# Reading a nanobody interface on the kinase RdoA

Our starting design is a nanobody of 118 residues, set against a mostly helical surface of RdoA, a Ser/Thr protein kinase from Paenibacillus.

Target sequence, possibly a single domain: MDRLLDECQYSWYAEDIAIQLYYLLYVFGEDSKSERKVQYELFIKHFEQGYTEDGRHMPEGWKDQLGLFLRLREIIVFVGMHQSWDLSQPDDWTRDFLRDSRMRITKGVSLIDEF

Starting nanobody: EVQLVESGGGLVQPGGSLRLSCAASDYTFSISVMGWYRQAPGKGREFVAAIISGGFTNYADSVKGRFTISRDNSKNTVYLQMNSLRAEDTAVYYCAAVPSSYSPPAYWGQGTQVTVSS

A model of the two together, with the target as the first chain:
Amino acid sequence: MDRLLDECQYSWYAEDIAIQLYYLLYVFGEDSKSERKVQYELFIKHFEQGYTEDGRHMPEGWKDQLGLFLRLREIIVFVGMHQSWDLSQPDDWTRDFLRDSRMRITKGVSLIDEF
Amino acid sequence: EVQLVESGGGLVQPGGSLRLSCAASDYTFSISVMGWYRQAPGKGREFVAAIISGGFTNYADSVKGRFTISRDNSKNTVYLQMNSLRAEDTAVYYCAAVPSSYSPPAYWGQGTQVTVSS
Repeated sequence: MDRLLDECQYSWYAEDIAIQLYYLLYVFGEDSKSERKVQYELFIKHFEQGYTEDGRHMPEGWKDQLGLFLRLREIIVFVGMHQSWDLSQPDDWTRDFLRDSRMRITKGVSLIDEF
Repeated sequence: EVQLVESGGGLVQPGGSLRLSCAASDYTFSISVMGWYRQAPGKGREFVAAIISGGFTNYADSVKGRFTISRDNSKNTVYLQMNSLRAEDTAVYYCAAVPSSYSPPAYWGQGTQVTVSS
């Protein structure tokens, strides 16, 4: 177990995985959903191959766990942007992102719930 | 708190190459994602590339096959190798580090200018 501190890449810590995944995916807006899905699938394949290399199985309910932590991370990012960014004249990406992020938060869904 | 210092920008001809570097002052593994964004004059911020601590990479479609992101964890440094440069790659390139904490989503460098012109 102590070696997990140095090799976290292939350990199931759902929050840590969701944080990395969120920041890899959030750049793909609603007009690039198909690319977001592709990048999600590539990330999960990469992680699953490393995690199951020695015969382990993905934890039961892993997708639901990721979904919950992705929703949490989105709220943190949304609040953080409103606290720390100058949003008086946002660029197009920032405006579209915040609109879409607000919609997902309101609906209670994550970046990956449509996959 | 993370401080980011970019270097490697400059003037280059179309088809040329540049290598950008970004050194982070805080080398903890709490920095989950490092990456590059760019902003051209009169345009919004555009994602370029990102890399996680485990080496998985992600690229914008506009740079796939031409740009390569890499990370040296021992130097807490991220690199962007830019090949086959085009005029539309002209922008200020910003390094970003994304922490795993509850703090704001990204820290940004001051930017380095890349100009692709004949």

Numbering runs sequentially along each chain, not by an antibody scheme. The binder's CDR2 loop lies against target Leu24, Phe43 and His46, its framework covers Val27 and Phe28, and its CDR3 reaches Val77, Met81 and Trp85. All structures and binding effects here are computed, not measured.

Each mutant is built from, and compared with, the best design so far: the template. Changed residues are the binder's, and the partners they touch are the target's.

## 1. Ser103 and Pro105

Q: In CDR3, Ser103 has no steady partner, while Pro105 rests on Val77, Met81 and Trp85. What do Ser103 to Asp and Pro105 to Thr do to binding?

A: Predicted strength is about the same, so the template stays. Asp103 finds no partner and Thr105 only grazes Trp85, but the binder shifts onto target Phe28, perhaps compensating.

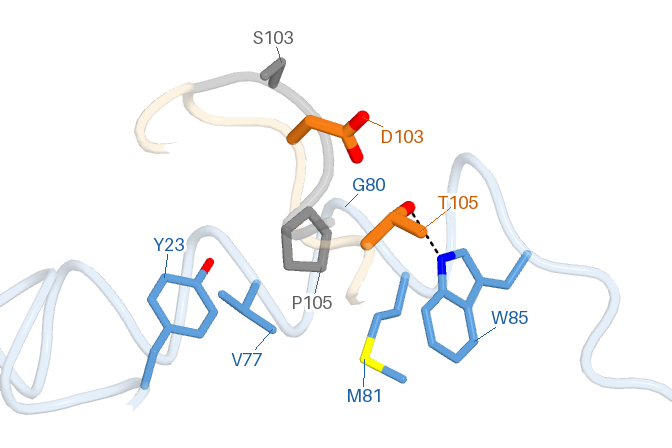
Pro105 to Thr and Ser103 to Asp near target Val77, Met81 and Trp85, with old side chains gray, new ones orange and target residues blue. These views use one predicted model apiece and draw its polar contacts as dashes; some don't hold up in repeat predictions, and the text doesn't count them.

## 2. Ser53, Ser100 and Ser101

Q: Ser53 in CDR2 brushes Gln20; Ser100 and Ser101 in CDR3 brush Ile19 and Arg73. Should we expect a boost from Ser53 to Arg, Ser100 to Thr and Ser101 to Pro?

A: No, expect little difference; the template stays. The pose shifts and Pro101's backbone hydrogen-bonds to Arg73, but the other two add nothing.

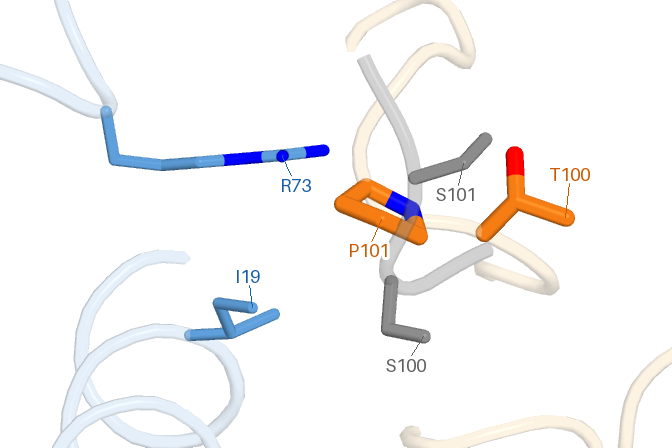
Ser101 to Pro and Ser100 to Thr, with target Ile19 and Arg73.

## 3. Val33 and Ser103

Q: Val33 in CDR1 leans on Tyr23, and Ser103 is free. Could Val33 to Ala with Ser103 to Asp tighten the hold?

A: No, a looser hold is predicted, with no reliable pose. Trimming valine may cost nonpolar contact that nothing here replaces.

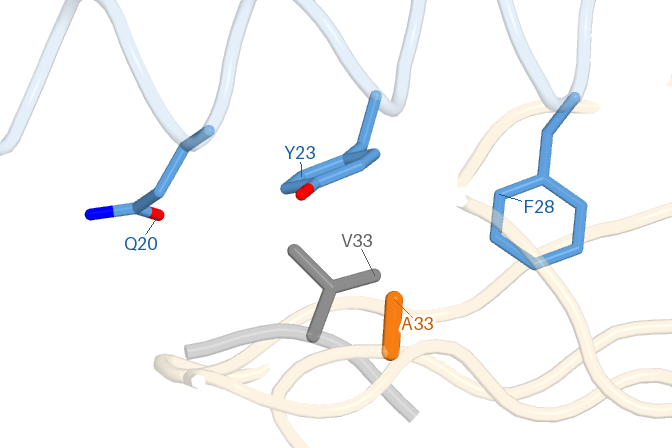
Val33 to Ala, with target Gln20, Tyr23 and Phe28.

## 4. Pro99, Ser100 and Pro105

Q: Pro99 has no steady contact, Ser100 grazes Ile19, and Pro105 sits on Val77, Met81 and Trp85. Is binding better after Pro99 to Val, Ser100 to Thr and Pro105 to Gly?

A: It is predicted to be worse, and the pose is uncertain. Losing two prolines may leave CDR3 too flexible.

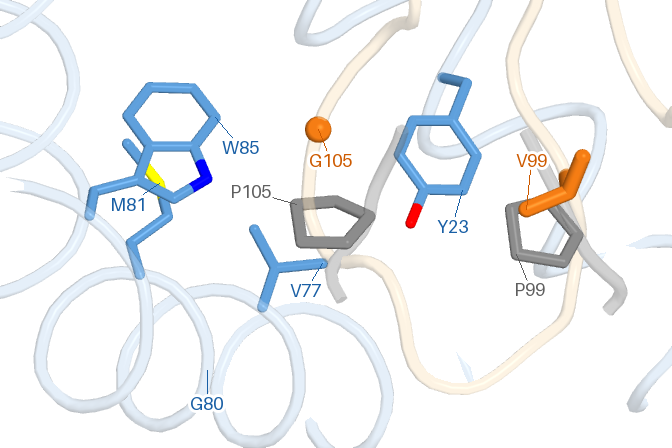
Pro105 to Gly and Pro99 to Val, with target Val77, Met81 and Trp85.

## 5. Ser100, Pro104 and Pro105

Q: Ser100 skims Ile19 and Pro104 skims Ser84, beside the well-packed Pro105. Are Ser100 to Phe, Pro104 to Ser and Pro105 to Asp worthwhile?

A: Not for binding; little difference is expected, and the template stands. In a shifted pose, Phe100 meets Asp16 and Gln20, and Ser104 meets Tyr23, Ile76 and Val77. These gains may offset Asp105 losing contact.

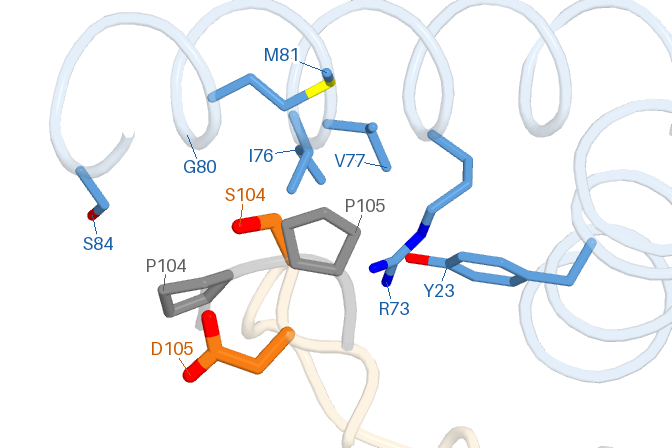
Pro104 to Ser and Pro105 to Asp, with target Tyr23, Ile76 and Val77.

## 6. Ala50 and Phe56

Q: In CDR2, Ala50 just reaches Leu24, and Phe56 nestles among Leu24, Leu42, Phe43 and His46. With Ala50 to Tyr and Phe56 to Ser, does the binder hold as well?

A: No, the modelled hold is far weaker, without a dependable pose. Serine probably leaves a largely nonpolar patch bare, and tyrosine may crowd position 50.

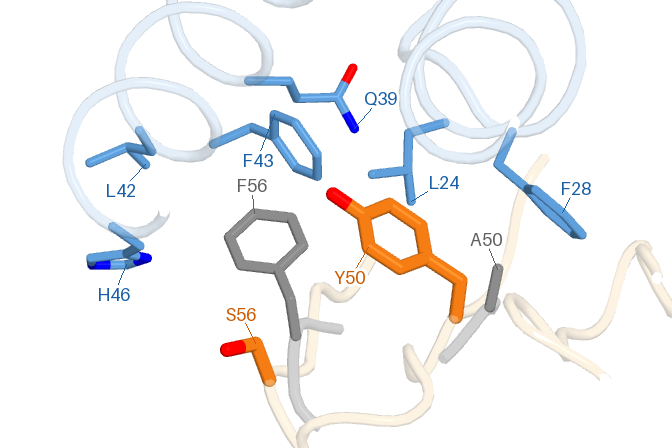
Phe56 to Ser and Ala50 to Tyr, with target Leu24, Phe28 and Phe43.

## 7. Ser53, Asn58 and Ser101

Q: Asn58 in CDR2 hydrogen-bonds to Leu24's backbone and touches Gln39; Ser53 and Ser101 graze Gln20 and Arg73. What is the impact of Ser53 to Thr, Asn58 to Glu and Ser101 to Glu?

A: Predicted strength decreases, and no clear pose emerges. One suspect is Glu58, which cannot donate a hydrogen bond as asparagine does.

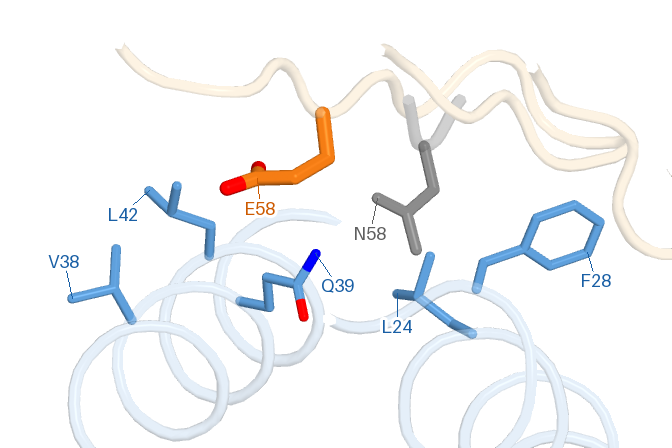
Asn58 to Glu, with target Leu24, Phe28 and Gln39.

## 8. Phe56 and Asn58

Q: Phe56 covers the patch around Phe43, and Asn58 bonds to Leu24's backbone. Should Phe56 to Tyr with Asn58 to Glu boost binding?

A: No, expect a decline, with the pose again unresolved. Glu58 recurs, which deepens our suspicion without isolating it.

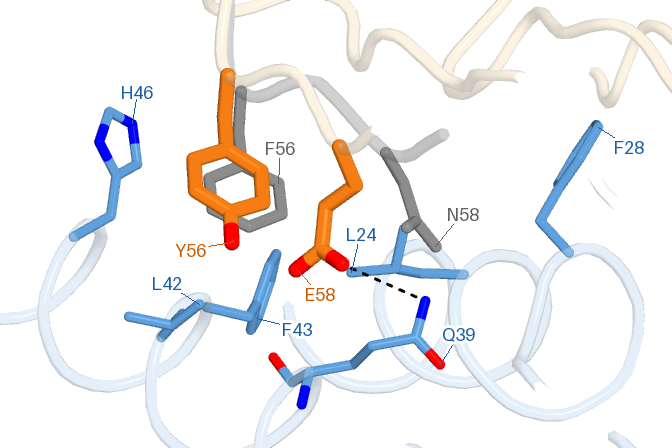
Phe56 to Tyr and Asn58 to Glu, with target Leu24, Gln39 and Phe43.

## 9. Val33 and Ala106

Q: Val33 touches Tyr23, while Ala106 in CDR3 has no steady partner. Could Val33 to Ala and Ala106 to Trp give a tighter hold?

A: Yes, a far tighter hold is predicted, and this becomes the template. Trp106 lies against Val27, Met81, Trp85, Trp93 and Phe97. The binder resettles, with Ala33 on Phe28 and framework Tyr37 bonding to Val27's backbone. Since Ala33 also appeared in the weaker third mutant, the likelier driver is tryptophan filling a hydrophobic pocket.

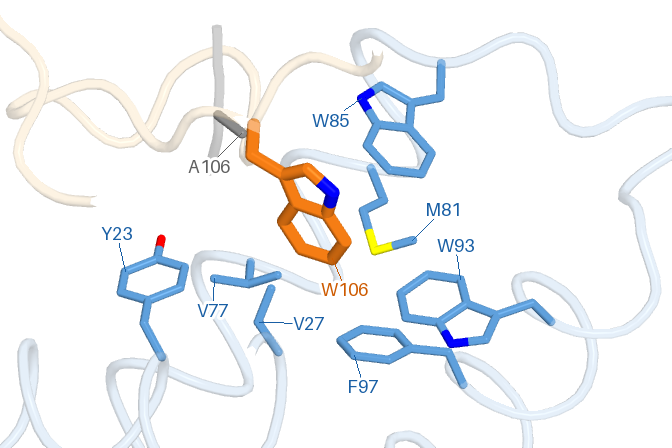
Ala106 to Trp, with target Val27, Met81, Trp85, Trp93 and Phe97.

## 10. Gly35, Ser53 and Tyr59

Q: Gly35 in CDR1 grazes Phe28; Ser53 and Tyr59 in CDR2 graze Gln20 and Glu30. Is binding better after Gly35 to Arg, Ser53 to Met and Tyr59 to Phe?

A: It is computed to be far worse, with no trustworthy pose. A long, charged arginine may not fit beside Phe28.

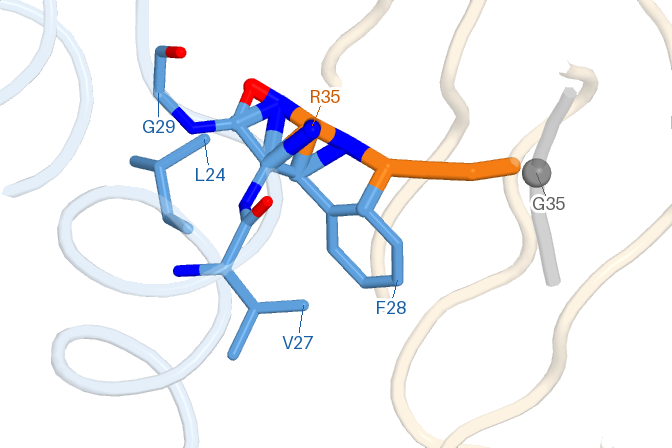
Gly35 to Arg, with target Val27, Phe28 and Gly29.

## 11. Ser103 and Pro105

Q: Ser103 remains free, and Pro105 now rests on Gly80, Met81 and Trp85. Are Ser103 to Asp and Pro105 to Thr worthwhile on this template?

A: Probably not; binding is predicted to fall. Asp103 only brushes Tyr23 and Arg73, and Thr105 trades its packing for a hydrogen bond to Trp85. This pair was neutral earlier, so the present pose may depend more on proline.

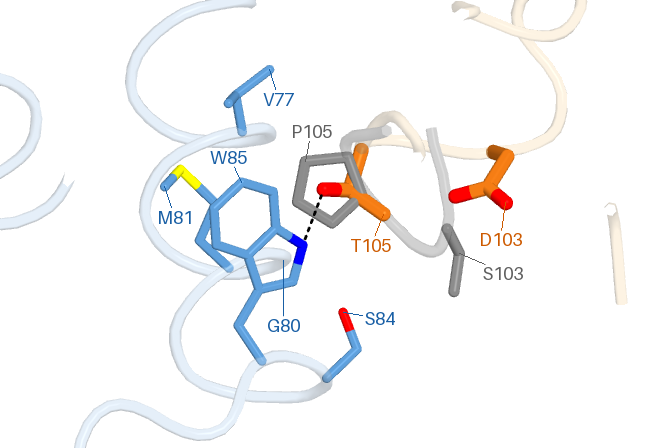
Pro105 to Thr and Ser103 to Asp, with target Gly80, Met81 and Trp85.

## 12. Tyr102 and Ser103

Q: Tyr102 in CDR3 lies on Arg73 and Ile76, next to the unpartnered Ser103. Does the hold survive Tyr102 to Asp with Ser103 to Asp?

A: Yes, and it is predicted to improve, giving a new template. Asp102 forms a salt bridge with Arg73, and Asp103 hydrogen-bonds to Ser84. Earlier Asp103 mutants gained nothing, so the charge pairing may matter more.

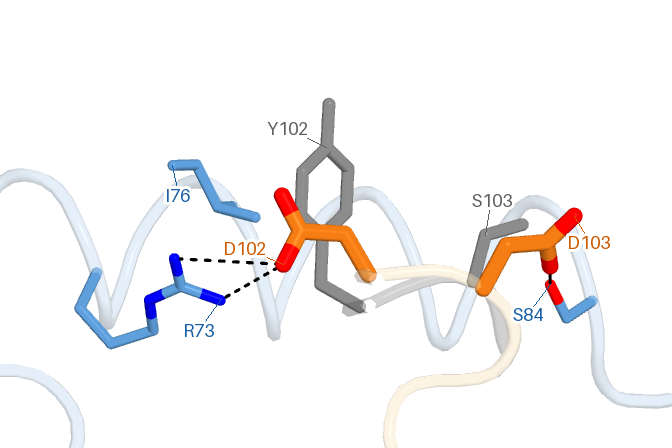
Tyr102 to Asp and Ser103 to Asp, with target Arg73, Ile76 and Ser84.

## 13. Phe56 and Asn58

Q: Phe56 retains its patch; Asn58 touches Leu24 and Gln39 and now bonds to Phe28's backbone. How do Phe56 to Leu and Asn58 to Val affect binding?

A: Predicted strength drops sharply. Leu56 keeps only His46, and Val58 still packs but cannot make the hydrogen bond. Being nonpolar is apparently not enough here.

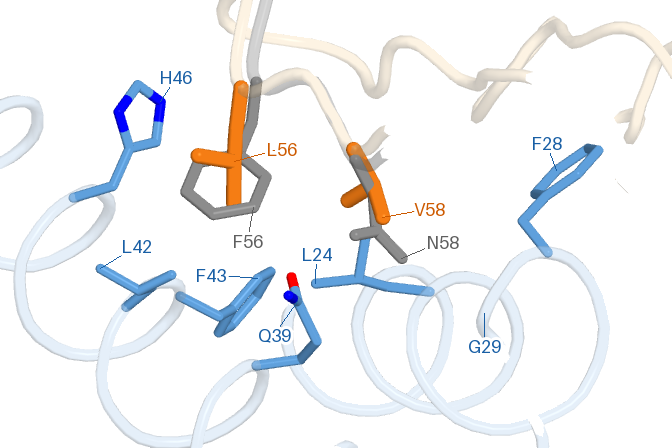
Phe56 to Leu and Asn58 to Val, with target Leu24, Phe28 and His46.

## 14. Ala50 and Phe56

Q: Ala50 now sits on Phe28, and Phe56 on Leu24, Leu42, Phe43 and His46. Should we expect a boost from Ala50 to Arg and Phe56 to Lys?

A: No, expect a steep decline, without a settled pose. Both changes put long, charged side chains against oily surfaces, probably at a heavy cost.

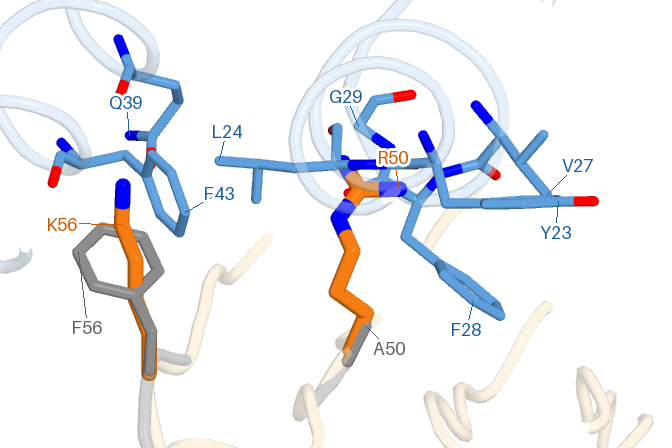
Phe56 to Lys and Ala50 to Arg, laid onto the template's pose, with target Leu24, Phe28 and Phe43.

## 15. Pro104 and Trp106

Q: Pro104 skims Ser84 and Trp85, and Trp106 fills its pocket. Could Pro104 to Val and Trp106 to Phe tighten the hold?

A: No, the predicted hold is looser. Phe106 keeps most of the pocket but exchanges Val27 for Val77, and Val104 makes only glancing contact. The smaller ring may fit less fully, and binder Asp102 now nears the like-charged target Glu15.

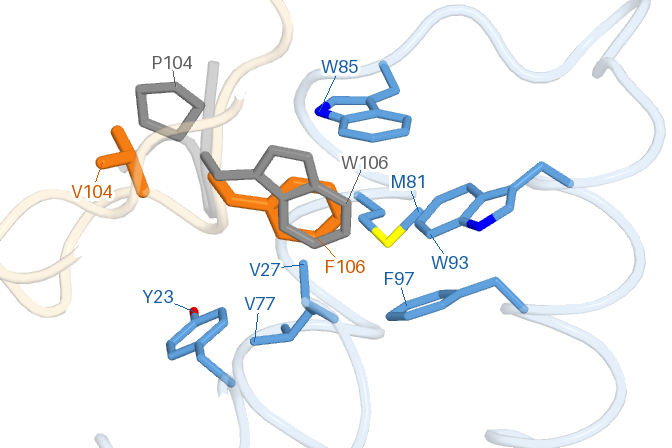
Trp106 to Phe and Pro104 to Val, with target Val27, Val77 and Trp93.

## 16. Gly55, Phe56 and Pro104

Q: Gly55 in CDR2 has no steady partner, Phe56 covers its patch, and Pro104 skims Ser84 and Trp85. Is binding better after Gly55 to Glu, Phe56 to Tyr and Pro104 to Asn?

A: Better, by prediction, and this becomes the template. Tyr56 keeps most of the packing and hydrogen-bonds to Gln39 and Phe43's backbone. Asn104 bonds to Ser84 and Trp85, while Glu55 only brushes His46. The added bonds seem to outweigh the loss of Asp102's salt bridge. Tyr56's earlier setback may therefore have come from Glu58.

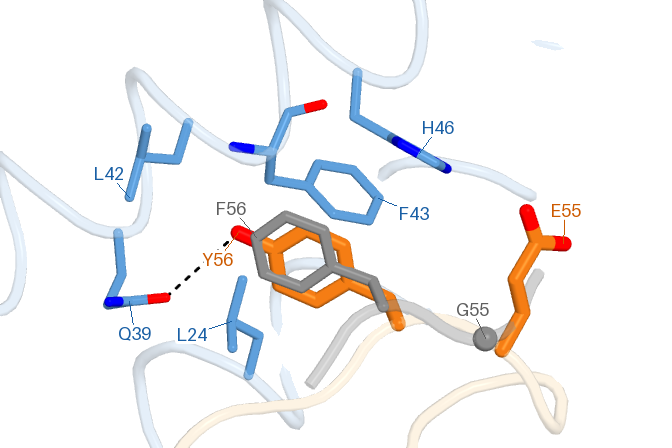
Phe56 to Tyr and Gly55 to Glu, with target Gln39, Phe43 and His46.

## 17. Asn58, Ala96 and Pro105

Q: Asn58 bonds to Gln39 and Phe28's backbone. In CDR3, Ala96 touches Phe28, and Pro105 rests on Val77, Gly80 and Met81. Are Asn58 to Arg, Ala96 to Ser and Pro105 to Leu worthwhile?

A: Probably not; binding is predicted to fall a long way. Arg58 still bonds to target backbone and Ser96 keeps Phe28, but Leu105 merely grazes Ser84, and binder Asn104 loses Trp85. A disturbed CDR3 is a plausible cause.

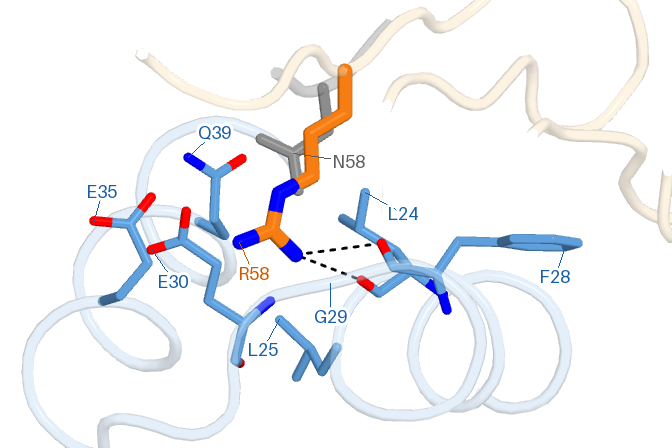
Asn58 to Arg, with target Leu24, Phe28, Gly29 and Gln39.

## 18. Ile52 and Glu55

Q: In CDR2, Ile52 lies on Gln20 and Leu24, and Glu55 brushes His46. With Ile52 to Ser and Glu55 to Asn, does the binder hold as well?

A: No, it is predicted to hold far less well. Ser52 bonds to Gln20 and still touches Leu24, but Asn55 has no partner, and binder Ser53 and Tyr56 each lose a hydrogen bond. Isoleucine's bulk may brace the loop.

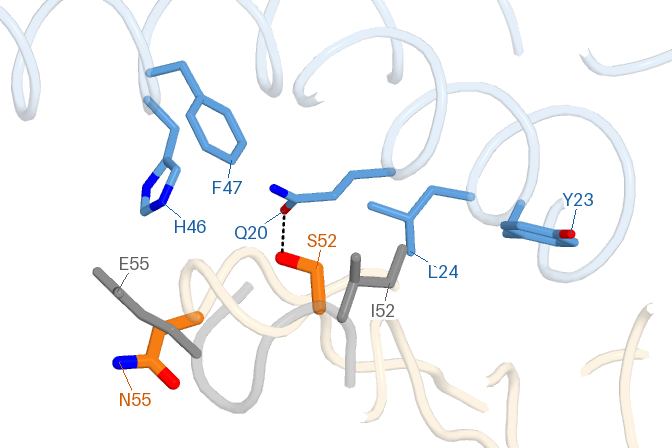
Ile52 to Ser and Glu55 to Asn, with target Gln20, Leu24 and His46.

## What this target wants

The best design is mutant 16, predicted to bind far better than the start, with a confidently modelled interface. It carries Val33 to Ala, Gly55 to Glu, Phe56 to Tyr, Tyr102 to Asp, Ser103 to Asp, Pro104 to Asn and Ala106 to Trp.

Final sequence: EVQLVESGGGLVQPGGSLRLSCAASDYTFSISAMGWYRQAPGKGREFVAAIISGEYTNYADSVKGRFTISRDNSKNTVYLQMNSLRAEDTAVYYCAAVPSSDDNPWYWGQGTQVTVSS

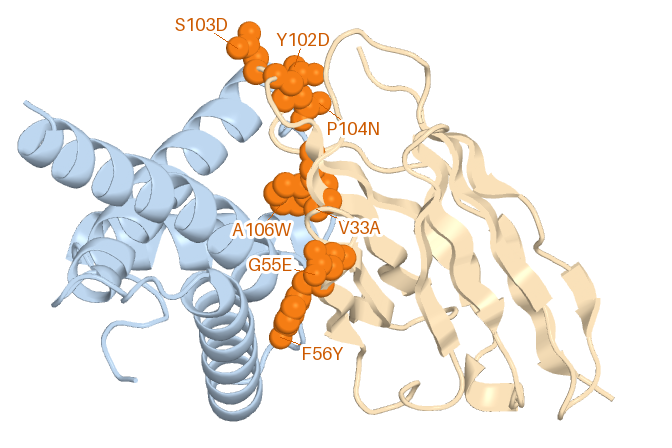
The final complex, target pale blue and binder pale orange, with side chains that differ from the start as orange spheres.

Changes always came in groups, so individual credit is inferred. The predictions favor two aromatic anchors on the binder: tryptophan at 106, in the pocket of target Met81, Trp85, Trp93 and Phe97, and tyrosine or phenylalanine at 56, against target Leu24, Phe43 and His46. Around them, they favor isoleucine at 52, proline at 105, and asparagines at 58 and 104 for hydrogen bonding. Aspartates suit 102 and 103 together, although the salt bridge does not persist.

They argue against bulk or charge at binder positions 35 and 50, beside target Phe28, and against shrinking Ile52, replacing Asn58 or taking the aromatic ring from position 56.